# Designing a nanobody against a Paenibacillus cofactor biosynthesis protein

The target is a dinitrogenase iron-molybdenum cofactor biosynthesis domain-containing protein from Paenibacillus.

Target sequence: MRIAFASIDGRHIDGHFGLCTAFSIFELKGGRYRWLESRSVAERQDEAEHDCRMETRVQLIGDCTLLFVCSIGGEAEKRLRQEGIMTLKTESEAEIIPQLDRLLSLMKGDAPLWLLQALRRADKNK

Starting nanobody, numbered sequentially along the chain: QVQLVESGGGLVQAGGSLRLSCAASGRTSNTAAMGWFRQAPGKERESVAAIIVFFGLTHYADSVKGRFTISRDNSKNTVYLQMNSLKPEDTAVYYCAAYLYSFSFSADDVDYWGQGTQVTVSS

Predicted complex (target, then binder):
Amino acid sequence: MRIAFASIDGRHIDGHFGLCTAFSIFELKGGRYRWLESRSVAERQDEAEHDCRMETRVQLIGDCTLLFVCSIGGEAEKRLRQEGIMTLKTESEAEIIPQLDRLLSLMKGDAPLWLLQALRRADKNK
Amino acid sequence: QVQLVESGGGLVQAGGSLRLSCAASGRTSNTAAMGWFRQAPGKERESVAAIIVFFGLTHYADSVKGRFTISRDNSKNTVYLQMNSLKPEDTAVYYCAAYLYSFSFSADDVDYWGQGTQVTVSS
Repeated sequence: MRIAFASIDGRHIDGHFGLCTAFSIFELKGGRYRWLESRSVAERQDEAEHDCRMETRVQLIGDCTLLFVCSIGGEAEKRLRQEGIMTLKTESEAEIIPQLDRLLSLMKGDAPLWLLQALRRADKNK
Repeated sequence: QVQLVESGGGLVQAGGSLRLSCAASGRTSNTAAMGWFRQAPGKERESVAAIIVFFGLTHYADSVKGRFTISRDNSKNTVYLQMNSLKPEDTAVYYCAAYLYSFSFSADDVDYWGQGTQVTVSS
């Protein structure tokens, strides 16, 4: 299962989905997590092309099933859900690693249905 | 499969405080998020505060930030809304909400609603 974090510094969740310039990607597998890569958003075009900026970011994380951000607009959240990506909003500058630790803790117990659903989507995405 | 019961509403003077409670029963282990909405007369129902159950991550409407605090007691499956520095414009019916599969905090994604509790703030 792959997880995207809107993050510039690779440590904190610090971005609005529509404006963030980078995503930090982690993989949860075999009871552990690992950092995969940082994905930079291409230099934005004219702001009049708002839908292009949203779709670029959706495509950039299209292999993920969870997204952590500080904020996201309703249209973008709906678009991500259509791609099978659940969005979790965090407080400003929340740290990435504690979120991964909590996810691993949930996976060790009886996983809630929303997490089982996310794991099934990850299998379909390969 | 989840039942939500609110309590703690009532009449309070401006500047006062109230604590709302929402007791969840039934199949609560599958709840992804819980929150509070409010609806004033002649207005649409609006999100007030929400909490992601397993992460303890909170979200607040700008109009209540710094005044209201959402919290959860996992051992009792109960969510609280501590409302401080109440204003007349906080007068509304407050609804508890539960989400099974969403963290959007949109009313459209709510799976279960409570019956509501009236909060009235007098000037």

All structures and binding effects described here are computed predictions, and none has been measured.

1. Two CDR3 edits, F to Y at positions 103 and 105, are predicted to weaken binding. In the starting design, F103 packs against target M86, T87, L88 and W114, and F105 against target K89. The variant has no reliable pose. Burying a hydroxyl in the largely nonpolar site around binder position 103 may be costly, but either edit could be responsible.

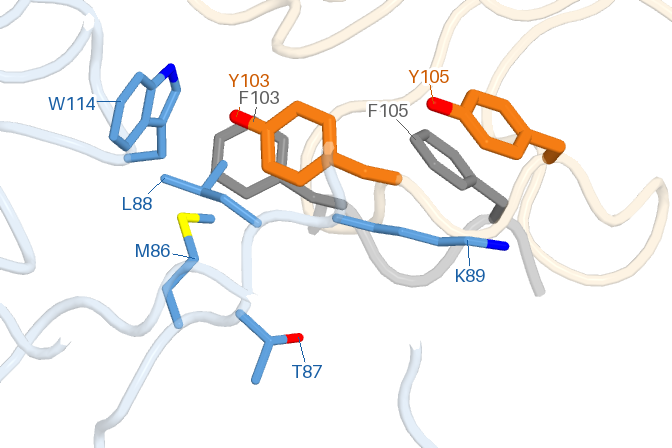
F to Y at positions 103 and 105, with old side chains gray, new ones orange and target M86, T87, L88, K89 and W114 blue. The close-ups each come from a single predicted structure, whose polar contacts are dashed; the text follows the consensus of the predictions, so the two can differ.

2. With F to I at position 55 in CDR2 and S to I at position 104 in CDR3, the variant ranks about level with the starting design and is not kept. Of the target residues F55 touches (F68, L88, R102, L103 and W114), I55 retains only R102. Binder F54 newly reaches L88, R102 and L103, which may compensate. I104 packs against target E77, T87 and K89, replacing the serine's backbone hydrogen bonds to E77 and K89.

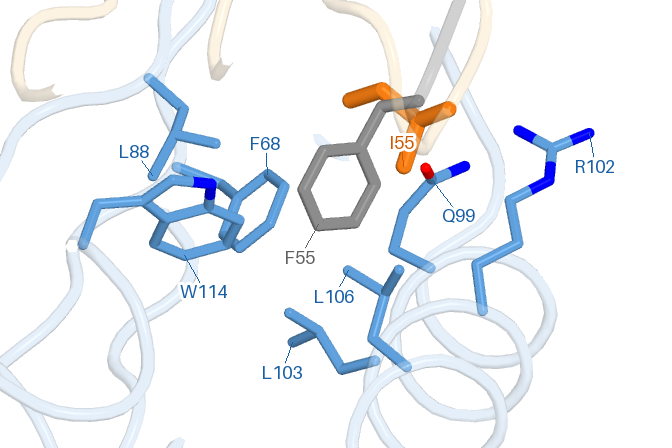
F to I at position 55, with target F68, L88, R102, L103 and W114.

3. Changing F to W at position 103 and S to N at position 104 lowers the rank. The model no longer places the nanobody with confidence. Both side chains grow, so crowding against the target's M86–K89 strand is a plausible cause.

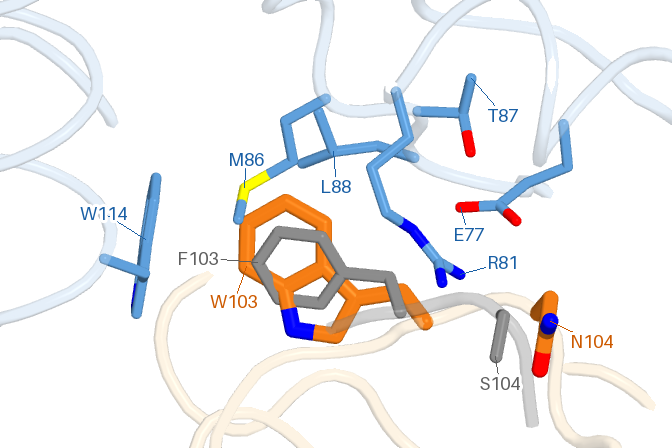
F to W at position 103 and S to N at position 104, with target E77, M86, T87, L88 and W114.

4. The variant with L to I at position 57 in CDR2 and Y to G at position 101 in CDR3 scores below the starting design. Its pose is uncertain. Originally, L57 touches target T90, and Y101 lies against target L113, W114 and Q117. Glycine removes that ring and loosens the loop, probably the greater disturbance.

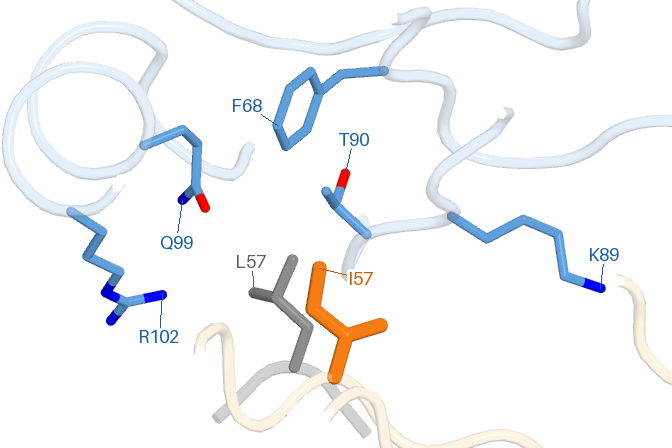
L to I at position 57, with target F68, K89 and T90.

5. Together, F to Y at position 55 and L to K at position 57 are predicted to impair binding. No dependable pose emerges. The edits bring a hydroxyl to the hydrophobic patch around target F68 and L88, and a positive charge near target K89 and R102. Either could be unfavorable.

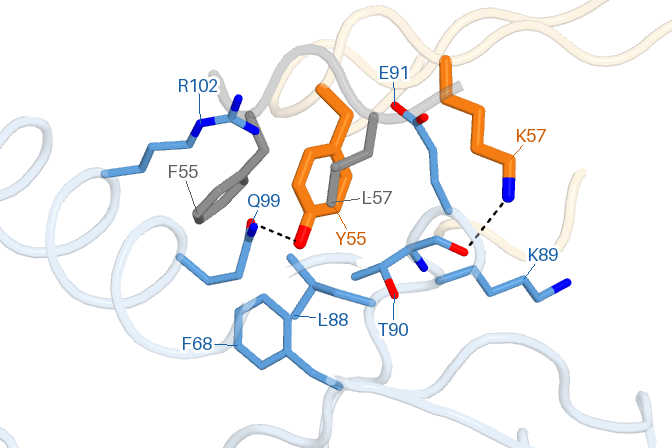
F to Y at position 55 and L to K at position 57, with target F68, L88, K89, T90 and R102.

6. Next come F to P at position 55 and S to Y at position 104, and the variant ranks lower. Its binding arrangement is unresolved. Proline removes the ring and constrains a backbone that hydrogen-bonds to target R102, while tyrosine adds bulk near target E77 and K89. Their effects cannot be separated.

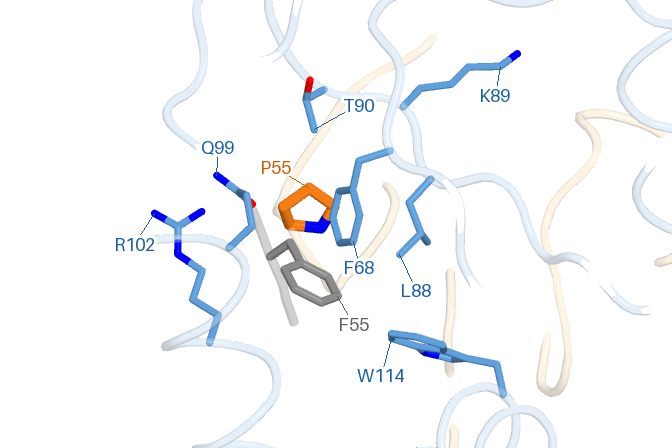
F to P at position 55, with target F68, L88, R102 and W114.

7. In CDR1, R to M at position 27 and A to I at position 32 are predicted to weaken binding. Binder R27 has no stable target contact, whereas A32 sits against target W114. Isoleucine may be too large there, though the variant gives no trustworthy pose to confirm this.

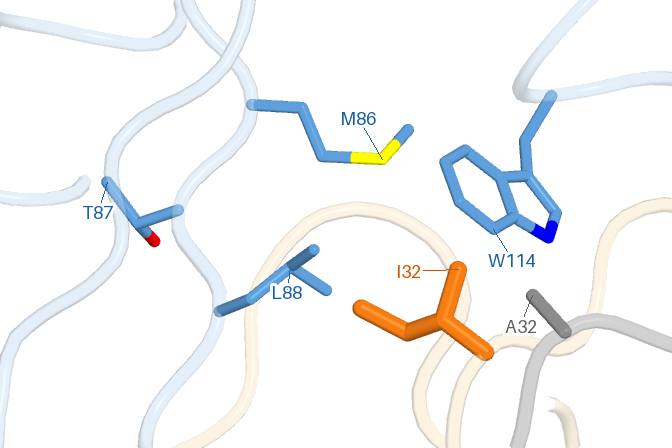
A to I at position 32, with target M86, T87, L88 and W114.

8. Combining Y to W at position 101 with F to D at position 103 scores below the starting design. The nanobody's placement becomes doubtful. Aspartate would put a charge among target M86, L88 and W114, a likely penalty, and the larger ring at 101 may also fit poorly near target L113.

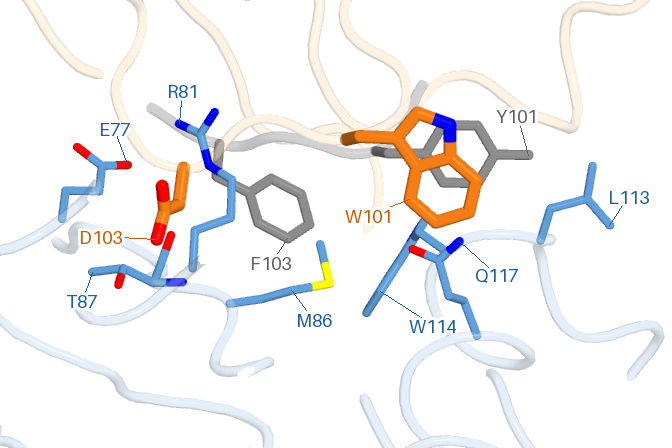
Y to W at position 101 and F to D at position 103, laid onto the earlier design's pose, with target M86, L113, W114 and Q117.

9. Edits of S to G at positions 102 and 104 are predicted to impair binding. Binder S102 only grazes target R81 and M86, and S104 makes its hydrogen bonds through backbone atoms. Glycine could preserve those, so the lack of a convincing pose may reflect a more flexible CDR3.

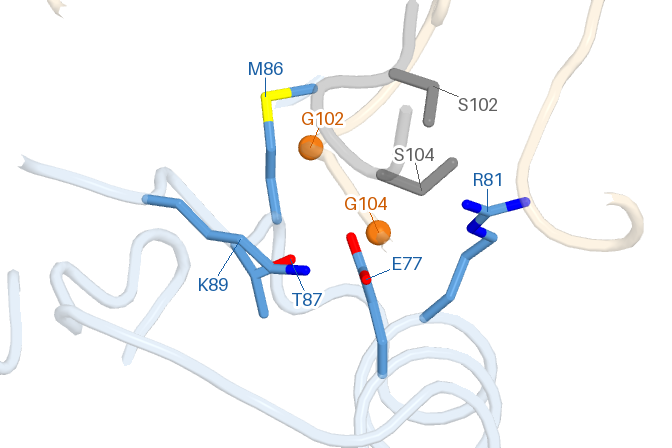
S to G at positions 102 and 104, with target E77, R81, M86 and K89.

10. With N to D at position 30 in CDR1 and D to L at position 109 in CDR3, the variant ranks higher and becomes the best design so far. D30 stays against target L113 but loses the hydrogen bond to its backbone. L109 trades a salt bridge with target R81 for packing, presumably along the arginine's nonpolar stem. Elsewhere, binder H59 gains packing and a hydrogen bond with target K89, while S104 loses its bond to target E77. These mixed changes do not clearly explain the gain.

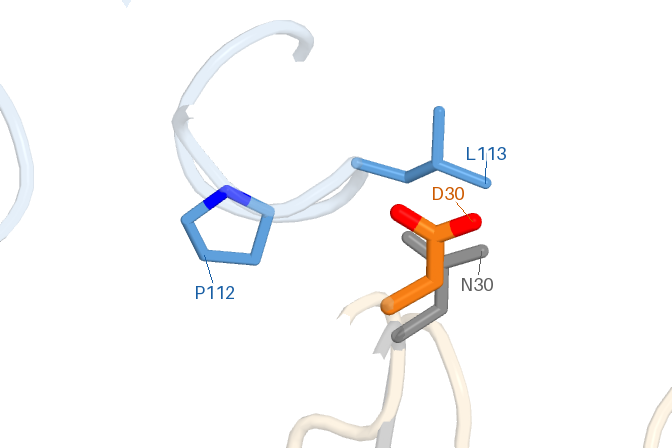
N to D at position 30, with target P112 and L113.

11. Changing F to V at position 54 in CDR2 and Y to R at position 101 is predicted to weaken binding greatly. V54 keeps target L106 and W114 but no longer reaches P112. R101 keeps target Q117 and loses L113 and W114. Both edits uncover hydrophobic surface, suggesting that the rings matter.

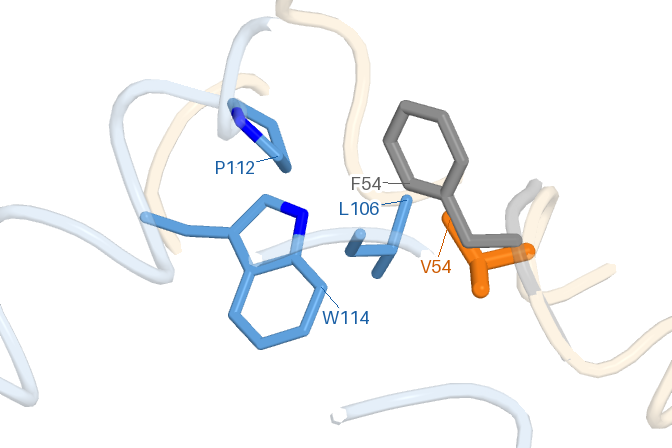
F to V at position 54, with target L106, P112 and W114.

12. The pair F to N at position 54 and L to P at position 109 scores far below the best design so far. No credible pose remains. Polar asparagine is a poor substitute for a ring against target L106, P112 and W114, and proline may distort CDR3 near target R81.

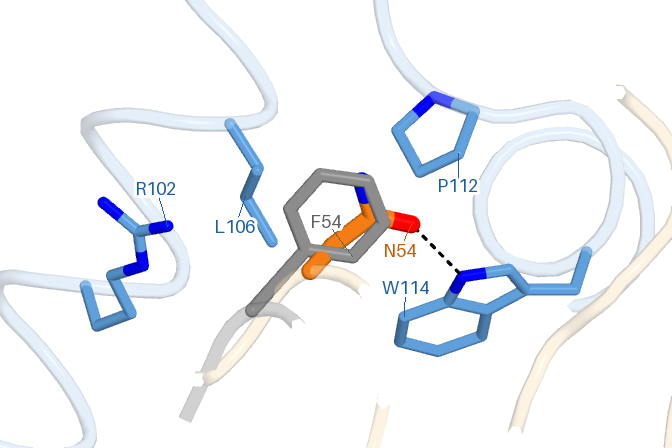
F to N at position 54, with target L106, P112 and W114.

13. Two CDR1 edits, S to F at position 29 and T to I at position 31, are predicted to improve binding, and both are carried forward. Where S29 just brushes target P112, F29 covers the loop formed by D110, A111 and P112. T31's marginal contact with target W114 gives way to no consistent contact for I31. The new ring is the likelier contributor, as aromatics pack well on proline, but it is not tested alone.

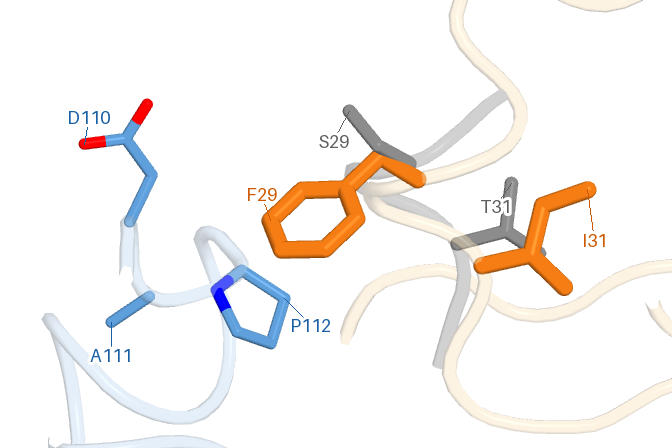
S to F at position 29 and T to I at position 31, with target D110, A111 and P112.

14. A variant with A to W at position 32 and F to V at position 55 ranks far lower. It finds no settled pose. Valine gives up a ring that by now also touches target Q99. Since isoleucine at 55 is tolerated in variant 2, crowding of target W114 by binder W32 is a reasonable suspect.

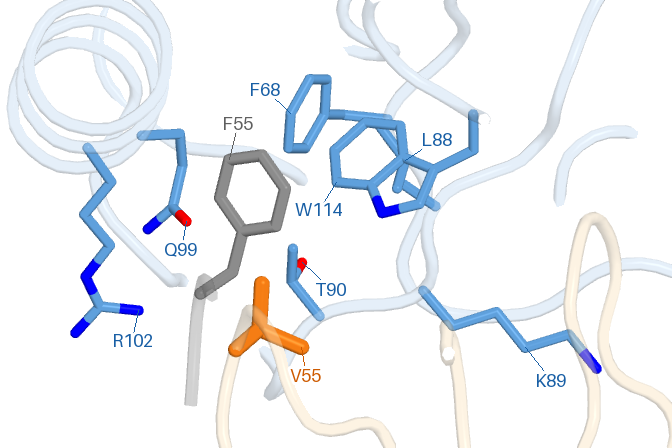
F to V at position 55, with target F68, L88, Q99, R102 and W114.

15. In CDR3, Y to E at position 99 and L to I at position 100 are predicted to strengthen binding, and both are kept. Neither residue at 99 holds a target contact. L100 only skims target W114, whereas I100 packs against target L113. Binder T58 gains a backbone-to-backbone hydrogen bond with target E91, and Y101 loses W114. A subtle repositioning of the loops may underlie the gain.

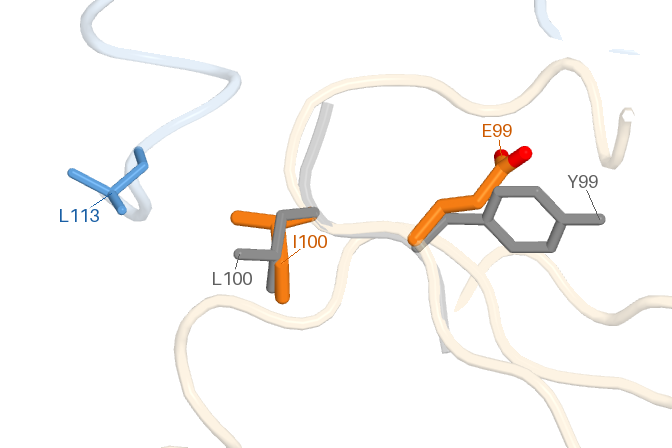
Y to E at position 99 and L to I at position 100, with target L113.

Variant 15 is the best design overall and ranks far higher than the start. It combines the edits of variants 10, 13 and 15 and has a confidently predicted interface.

Final sequence: QVQLVESGGGLVQAGGSLRLSCAASGRTFDIAAMGWFRQAPGKERESVAAIIVFFGLTHYADSVKGRFTISRDNSKNTVYLQMNSLKPEDTAVYYCAAEIYSFSFSADLVDYWGQGTQVTVSS

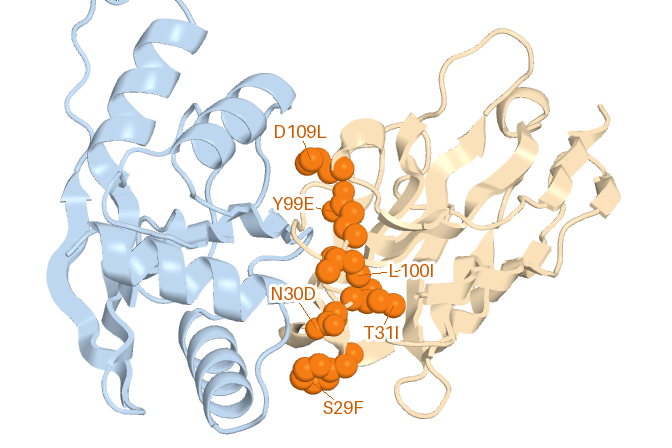
The final complex, with the target pale blue, the binder pale orange and side chains that differ from the start as orange spheres.

The predictions favor a binder that covers the hydrophobic surface around target L88, L106, L113 and W114. Binder F54, F55 and F103 form the core, although isoleucine can stand in at 55 alongside I104. Binder I100 and Y101 cover target L113, F29 extends onto the D110–P112 loop, and L109 rests on target R81. A small residue appears to suit position 32.

Polar contacts line the edges of the final model. Binder D30 regains the hydrogen bond to the backbone of target L113, S104 bonds to target E77, and the F55 backbone bonds to target R102. Target E91 takes hydrogen bonds from the backbones of binder T58 and Y60, plus a salt bridge from framework K65.

The predictions disfavor variants with added polarity at 54, 55 or 103, bulk at 32, no ring at 101, or glycine or proline at the contact positions tested. Because every edit comes with a partner, each of these preferences remains an inference.